A surface that mixes exposed hydrophobic side chains with acidic and basic ones, largely on loops, poses a double chemical problem: a binder must cover the nonpolar patches while accommodating the charges and backbone groups between them. Here that surface belongs to a NAC domain-containing protein from a flowering plant (Magnoliopsida), and the binder is an antibody Fv. All structures and binding effects described here are predicted by computation, and none is measured.

Target sequence: MEGLPPGFRFFPTEEELVSFYLRNKLEATREALLGQIQRVISVLDIYEFDPWDLPQFAADLCHADPEQWFFFIPMQDSEYHGGRPRRLTTTGYWKATGSPGFVYSSNRIIGLKRTMVFYTGRTPNGMKTEWKMNEYKAIEGAASSPQEIPVAPRHEFSVCRVYKKTKTLRSFDRRPM

Starting Fv: VH: EVKLHQSGAELVNPGASVKISCKAPGYSITSSKVEWVKQRPGHGLEWIGEILIVGNIINYNEKFKDKATFTADTSSNTAYMQLSSLTSDDSAVYYCAKSNLFYWGQGTTVTVSS VL: DIELTQSPSSMYASLGERVTITCKASQDIKDQLNWFQQKPGKSPKTLIYHADYLNDGVPSRFSGSGSGQDYSLIISSLEFEDMGIYYCLQFYKKPLTFGGGTKLELK

Backbone model:
């Protein structure tokens, strides 16, 4: 209701997140479309904030969503030499969980997925919280079609879905792929 | 390495205002929190406050709430601090910073003439 | 406001000497403390963040320790280039506050 009509919710698939939203952000060639995309996915360096502060920074059409929040994450210096350390916030840290995954479109890999869990305190004795995040990156040459290899920027942004794990994980919390 | 670039030194009259800019080429400074710090000889370092334009978050140190005004312009990827009603006590080096003062600008010297 | 008491306010030390600078907070700051070095005419440079994480490009002779209210910056073997002023900063609560600084000079 606050931004979207009743019964409507921004709920993209992982394929849609990578192939449409992230790809268009990375290519940055259609300004009107980018304006619409950023009404549902805001640009924020989320690693500067504790996860419970992130919902207030969600995009206008999605800030009232009670369960999930989407961000484009600009390049972090810590993933290059001489930068901030990986995934450390004011009160805690994000830790990767499980194996890295892939995002598929028509049986082709188009992106990488990491799932993270937030812990408060210091490693290794941090306290696990209910906050989770999926981070997606487009693979350089992801449209690896033999004839139309796009020259899309691959590392300027990733896209993420931040959510709080609940005891009831089923009903309407994710679209089928 | 993140490099914050500030506008140049200012020599100003008492009672005037000055506006200091802060940029980070190659980074989206307006999608992160920008912080401002004052340094005077003999008075150490003082946090002036912070701005995050996403979510309209502006926090001032109480000491500076009537002195400093923060703005940011997403289209130019620039953060600003304006200092008003300048006095000799405002003569200092001013820094922008980010990531809980992990990254620092080169500083902008403001000199208020007598 | 959280006060940071930094000690000593100044000191002289010899090359190769172990140097320890302390920062005491008026309350528990949960390791949310940075250490900076400032050379004359330069902006502060981050040495240590979150109490004990060494910033990339900072020599390994620098280290941080402590927890709760009591924190230390340690230079294991002083070198000439380490002269300058050192500051601590807490970012646990706003307003963010700094220690008074420690001027380190060659003996």
């Amino acid at each position: 209701m606050e931004g979207l009509p009743p019964g409507f919710r921004f709920f993209p698939t992982e394929e849609e997140l990578v192939s449409f939203y992230l790809r268009n952000k990375l290519e940055a060639t259609r300004e009107a479309l980018l304006g619409q995309i950023q009404r549902v996915i805001s640009v924020l360096d989320i690693y500067e904030f504790d996860p419970w502060d992130l919902p207030q920074f969600a995009a206008d059409l999605c800030h009232a969503d009670p369960e999930q929040w989407f961000f484009f994450i600009p390049m972090q210096d810590s993933e290059y030499h001489g930068g901030r350390p990986r995934r450390l916030t004011t009160t805690g840290y994000w830790k990767a969980t499980g194996s890295p995954g892939f995002v598929y479109s028509s049986n082709r890999i188009i992106g990488l997925k990491r799932t993270m869990v937030f812990y408060t305190g210091r490693t290794p004795n941090g306290m696990k919280t209910e906050w989770k995040m999926n981070e997606y990156k487009a693979i350089e040459g992801a449209a690896s079609s033999p004839q139309e290899i796009p020259v899309a920027p691959r590392h300027e942004f990733s896209v993420c879905r931040v959510y709080k794990k609940t005891k009831t994980l089923r009903s309407f919390d994710r679209r089928p792929m | 390495e993140v490099k914050l670039h500030q506008s140049g030194a200012e020599l100003v009259n008492p009672g005037a205002s000055v506006k200091i800019s802060c940029k980070a080429p190659g980074y989206s400074i307006t999608s992160s929190k920008v912080e401002w710090v004052k340094q005077r000889p003999g008075h150490g370092l003082e946090w002036i406050g912070e701005i995050l334009i996403v979510g309209n978050i502006i926090n001032y140190n109480e000491k500076f709430k009537d002195k400093a005004t923060f703005t940011a312009d997403t289209s130019s990827n620039t953060a600003y601090m304006q200092l008003s009603s300048l006095t000799s006590d405002d003569s200092a080096v001013y820094y922008c910073a980010k990531s809980n003062l992990f990254y620092w600008g080169q500083g902008t010297t403001v000199t208020v003439s007598s | 406001d959280i006060e940071l008491t930094q000690s000593p306010s100044s000191m002289y030390a010899s090359l190769g000497e172990r140097v320890t600078i302390t920062c005491k907070a008026s309350q528990d700051i949960k390791d949310q403390l940075n250490w900076f070095q400032q050379k004359p005419g330069k902006s502060p440079k981050t040495l240590i963040y979150h109490a004990d994480y060494l910033n990339d490009g900072v020599p390994s002779r620098f280290s941080g320790s402590g927890s709760g209210q009591d924190y230390s910056l340690i230079i294991s073997s002083l070198e000439f280039e380490d002269m300058g002023i050192y500051y601590c900063l807490q970012f646990y609560k706003k307003p963010l506050t700094f220690g008074g600084g420690t001027k380190l000079e060659l003996k």

Numbering runs sequentially along each chain. Antibody residues are labelled VH or VL, and unlabelled residues belong to the target. Each design is made from, and compared with, the parent sequence, meaning the best one so far.

## Design 1: VH Y27H and VL Q32H

Histidines replace VH Tyr27, which rests against Met75, and VL Gln32, which touches Thr90 and hydrogen-bonds to its backbone. The result is a large predicted loss, and both swaps are dropped. No reliable binding arrangement emerges, so neither can be singled out.

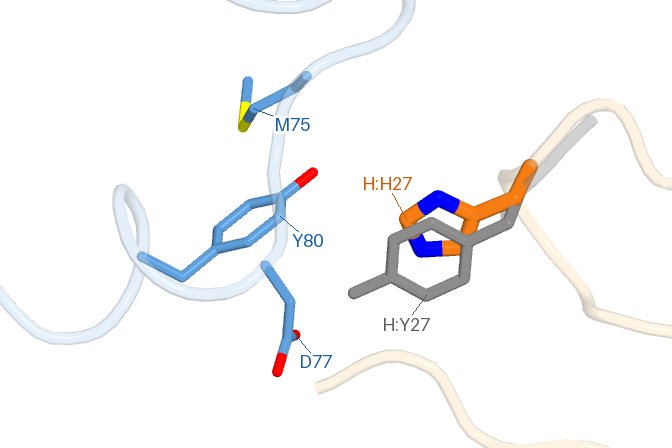
VH Y27H is shown near Met75, Asp77 and Tyr80, with the old side chain gray, the new one orange and target residues blue. Here and below, any dashes link polar atoms that lie close in one sampled model; the discussion ignores those that don't recur across predictions.

## Design 2: VL D56R and VL F91I

VL Asp56 only grazes Gly82 and Gly83, whereas VL Phe91 packs against Thr90. The double swap is predicted to bind far worse and is discarded. The modelled complex is uncertain, but reduced packing on Thr90 or added positive charge at an arginine-rich site could be responsible.

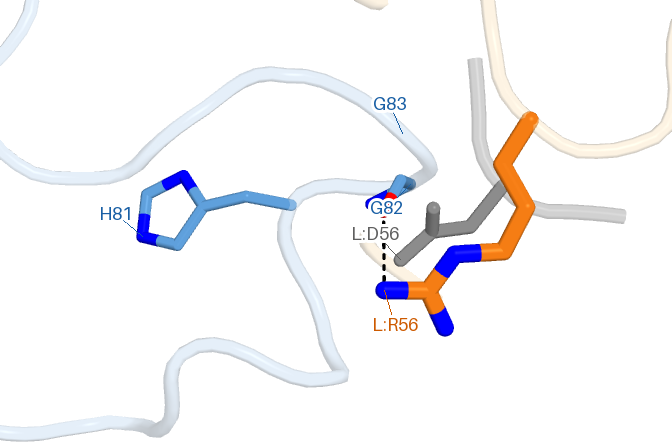
VL D56R is shown with His81, Gly82 and Gly83.

## Design 3: VL D52W

Tryptophan replaces VL Asp52, a CDR-L2 residue salt-bridged to Arg122. Predicted binding is about the same, so the parent sequence stands. The indole lies against Arg122, and this packing, with small adjustments elsewhere, may offset the lost ion pair.

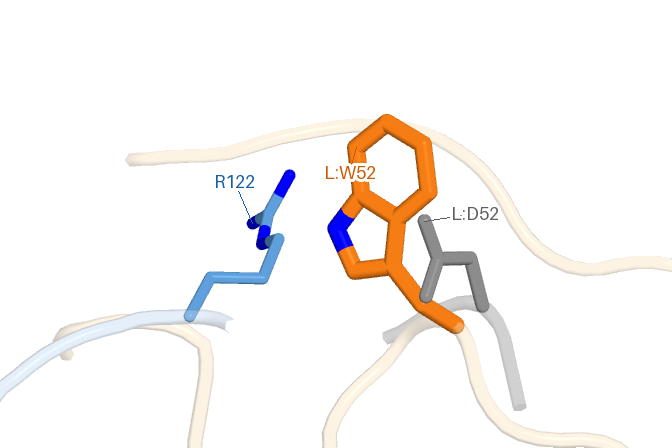
VL D52W is shown beside Arg122.

## Design 4: VH Y103L

VH Tyr103 in CDR-H3 hydrogen-bonds to the backbone of Arg84. Swapping it for leucine makes little predicted difference and is not kept. Leucine merely brushes Asp77, while VH Ser32 gains a hydrogen bond to Glu48, suggesting that the tyrosine's bond is replaceable.

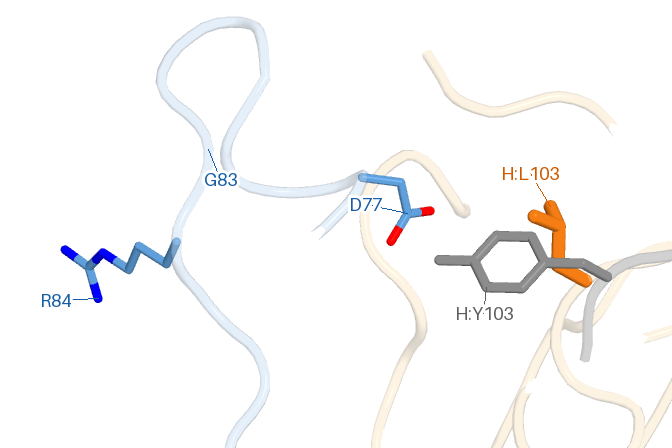
VH Y103L is shown with Asp77, Gly83 and Arg84.

## Design 5: VL D31N

VL Asp31 in CDR-L1, which both packs and pairs its charge with Arg122, becomes a neutral amide. Predicted binding holds level, and the parent sequence remains. Asparagine keeps the packing without the salt bridge, which may be dispensable while VL Asp52 pairs with the same arginine.

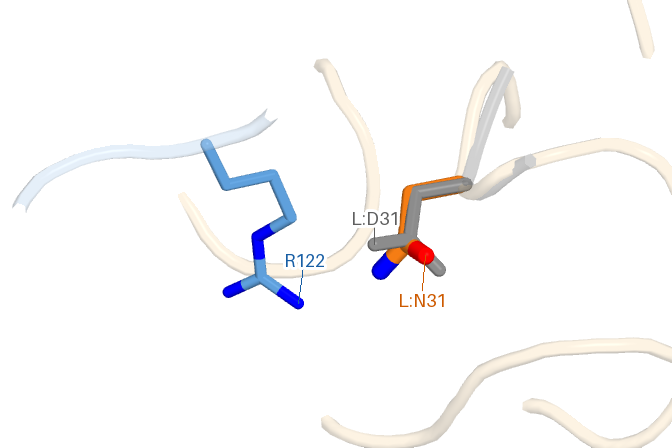
VL D31N is shown beside Arg122.

## Design 6: VH K98Y and VL Y53I

These swaps replace VH Lys98, the salt-bridge partner of Glu48, and VL Tyr53, which lies on Leu88. A large predicted loss rules the pair out. No dependable structure shows why, though leaving Glu48 without its countercharge and removing a flat ring from Leu88 are both plausible costs.

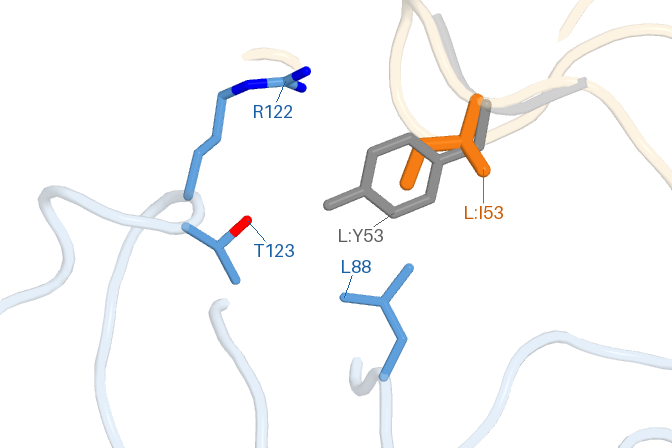
VL Y53I is laid onto the parent sequence's pose, near Leu88, Arg122 and Thr123.

## Design 7: VH F102R and VH Y103S

Both CDR-H3 aromatics engage Arg84, VH Phe102 by packing and VH Tyr103 by a hydrogen bond to its backbone. This design is predicted to bind better and becomes the parent sequence. VH Arg102 finds no steady partner, and VH Ser103 scarcely reaches Asp77. Elsewhere, VH Ser31 gains contact with Leu44, VH Ser32 bonds to Glu48, and VL Tyr49 leaves Pro85. The new side chains' contacts do not explain the gain. Removing the rings may let neighbouring loops settle differently, but neither swap can be credited alone.

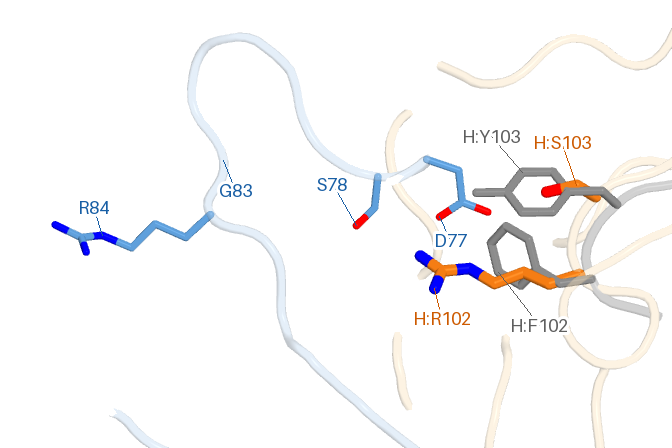
VH F102R and VH Y103S are shown with Asp77, Ser78, Gly83 and Arg84.

## Design 8: VH V54W

VH Val54 in CDR-H2 sits against the hydrophobic pair Leu44 and Phe57. With tryptophan there, the Fv is predicted to bind far worse, and valine stays. The complex cannot be modelled with confidence; the broad, rigid indole may simply not fit.

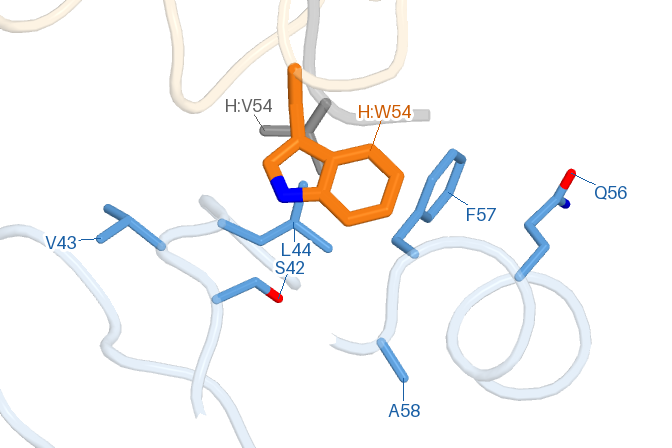
VH V54W is shown with Ser42, Val43, Leu44, Gln56, Phe57 and Ala58.

## Design 9: VH V54F and VH S99G

Phenylalanine replaces the same valine on Leu44 and Phe57, while glycine replaces VH Ser99, a hydrogen-bond partner of Glu48. The pair brings a large predicted loss and is set aside. No convincing pose is found. The ring might crowd the patch, or glycine might cost a hydrogen bond and loosen CDR-H3.

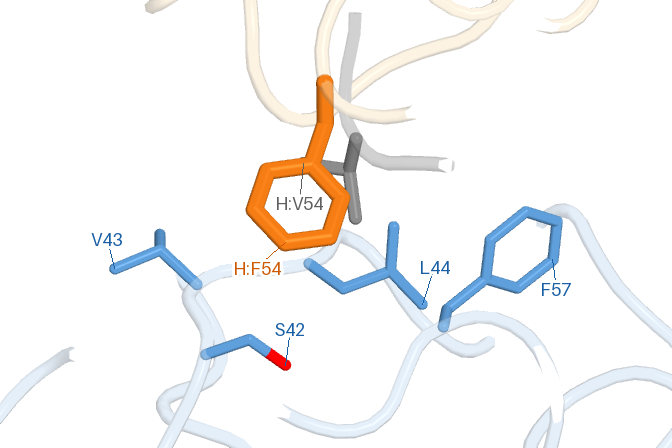
VH V54F is shown with Ser42, Val43, Leu44 and Phe57.

## Design 10: VL L54E

Glutamate replaces VL Leu54, whose backbone hydrogen-bonds to Arg86. The prediction is essentially unchanged, and the swap is not adopted. Glutamate makes no lasting contact, and the bonds from VH Lys98 to Glu48 and from VL His50 to the Thr89 backbone disappear. The contacts do not explain why these losses are tolerated.

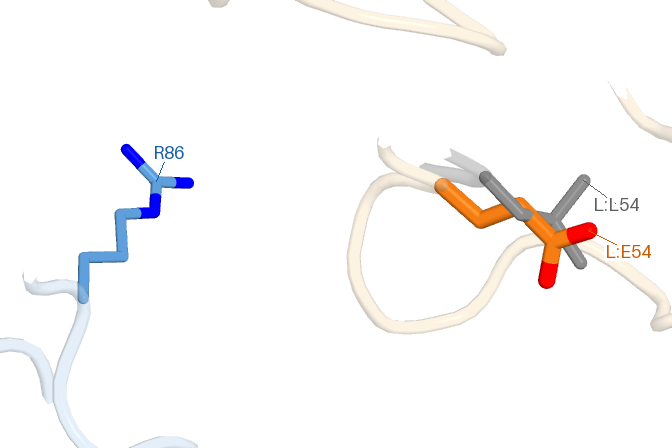
VL L54E is shown beside Arg86.

## Design 11: VH K98R

VH Lys98, paired with Glu48, becomes arginine. There is no clear predicted gain or loss, so lysine is retained. Arginine forms salt bridges with Asp45 and Asp77 as well as Glu48, but the cost of stripping water from these charges may cancel the added attraction.

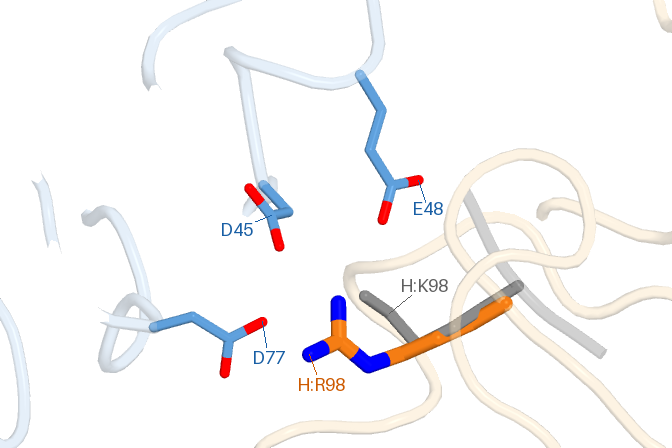
VH K98R is shown with Asp45, Glu48 and Asp77.

## Design 12: VH S31F and VH S103K

VH Ser31 in CDR-H1 nestles against Val43 and Leu44 and shares a backbone-to-backbone hydrogen bond with Asp45; VH Ser103 skims Asp77. Swapping both gives a predicted loss, and the serines stay. VH Phe31 keeps Val43 and the backbone bond but trades Leu44 for Pro74, and VH Leu52 also loses Leu44. VH Lys103 forms a salt bridge with Asp77. Poorer coverage of Leu44 may outweigh that new pair, although the swaps are not tested separately.

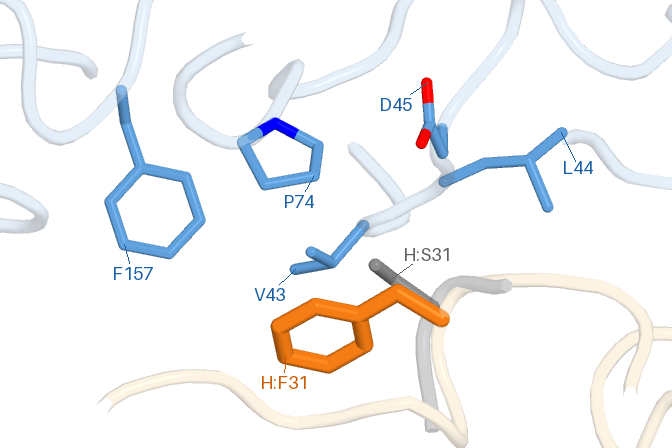
VH S31F is shown with Val43, Leu44, Asp45, Pro74 and Phe157.

## Design 13: VH S31W and VL H50Q

Tryptophan replaces VH Ser31 alongside Val43 to Asp45. Glutamine replaces VL His50, which touches Thr90, hydrogen-bonds to the Thr89 and Thr90 backbones, and bonds to Arg122 through its own backbone. The design is predicted to bind far worse and is dropped. Without a trustworthy pose, crowding at CDR-H1 cannot be distinguished from disruption at the threonine loop.

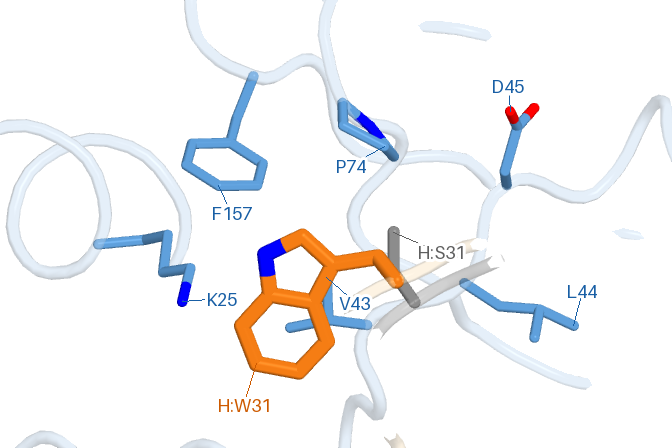
VH S31W is shown with Lys25, Val43, Leu44, Asp45, Pro74 and Phe157.

## Design 14: VH V54K

Lysine replaces VH Val54 against Leu44 and Phe57. The outcome is a predicted gain, and the swap joins the parent sequence. Lysine preserves both packing contacts and adds a hydrogen bond to the Val43 backbone. Among other shifts, VH Lys33 meets Phe49 and VH Asn100 bonds to Thr90, while the hydrogen bonds around Glu48 rearrange. Unlike an aromatic ring, the slender, flexible chain can probably lie along the hydrophobic patch and deliver its amine to a backbone carbonyl.

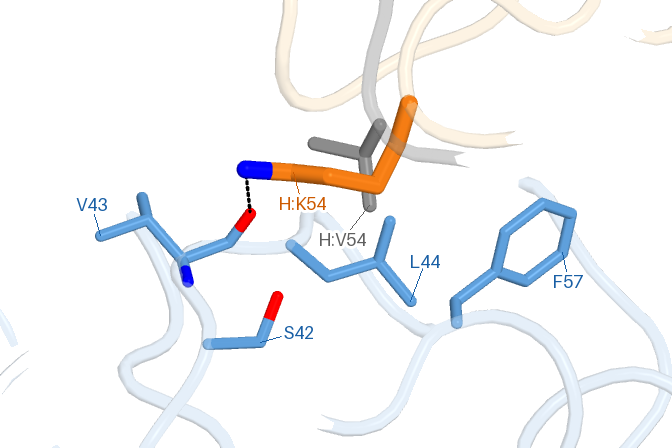
VH V54K is shown with Ser42, Val43, Leu44 and Phe57.

## Design 15: VH I57L

VH Ile57, which packs against the target's Phe57, becomes its isomer leucine. This design is predicted to bind worse, so isoleucine remains. Leucine makes only glancing contact with Phe57, while VH Lys54 loses Leu44 and VH Lys33 loses Phe49. Moving the branch point appears to loosen packing across the patch.

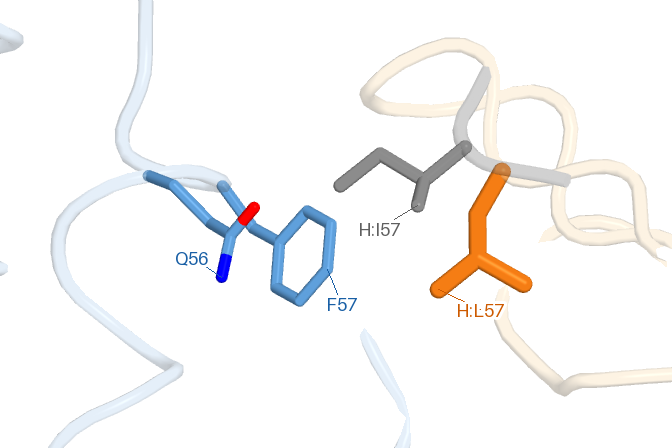
VH I57L is shown with Gln56 and Phe57.

## What the predictions favor

Design 14 is the best overall. It carries VH V54K, VH F102R and VH Y103S, has a confidently modelled interface, and is predicted to bind far better than the starting Fv.

Final Fv: VH: EVKLHQSGAELVNPGASVKISCKAPGYSITSSKVEWVKQRPGHGLEWIGEILIKGNIINYNEKFKDKATFTADTSSNTAYMQLSSLTSDDSAVYYCAKSNLRSWGQGTTVTVSS VL: DIELTQSPSSMYASLGERVTITCKASQDIKDQLNWFQQKPGKSPKTLIYHADYLNDGVPSRFSGSGSGQDYSLIISSLEFEDMGIYYCLQFYKKPLTFGGGTKLELK

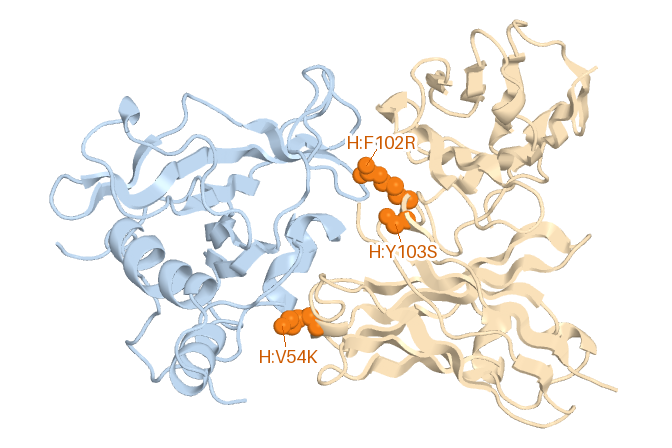
The final complex shows the target in pale blue and the Fv in pale orange, with side chains that differ from the start as orange spheres.

The predictions favor aliphatic cover for Leu44, Phe49 and Phe57: VH Leu52, β-branched VH Ile57, and flexible VH Lys54, which also reaches the Val43 backbone. Nearby, small VH Ser31 fits against the target's loop, while basic VH Lys98 (or arginine) and polar VH Ser99 meet Glu48. Arginine and serine together are favored over the original aromatics at VH 102 and 103.

VL Gln32, VL His50, VL Tyr53 and VL Phe91 supply rings and polar groups to the loop from Leu88 to Thr90. They seem best preserved, although each is changed only in a double swap. VL Asp31 and VL Asp52 pair with Arg122, and either charge alone appears expendable.

The predictions argue against tryptophan at VH 54 and leucine at VH 57 and, less certainly, against phenylalanine at VH 54 or aromatics at VH 31. Extra salt bridges bring no evident predicted benefit, so close packing and hydrogen bonds to the target's backbone look like the better investment.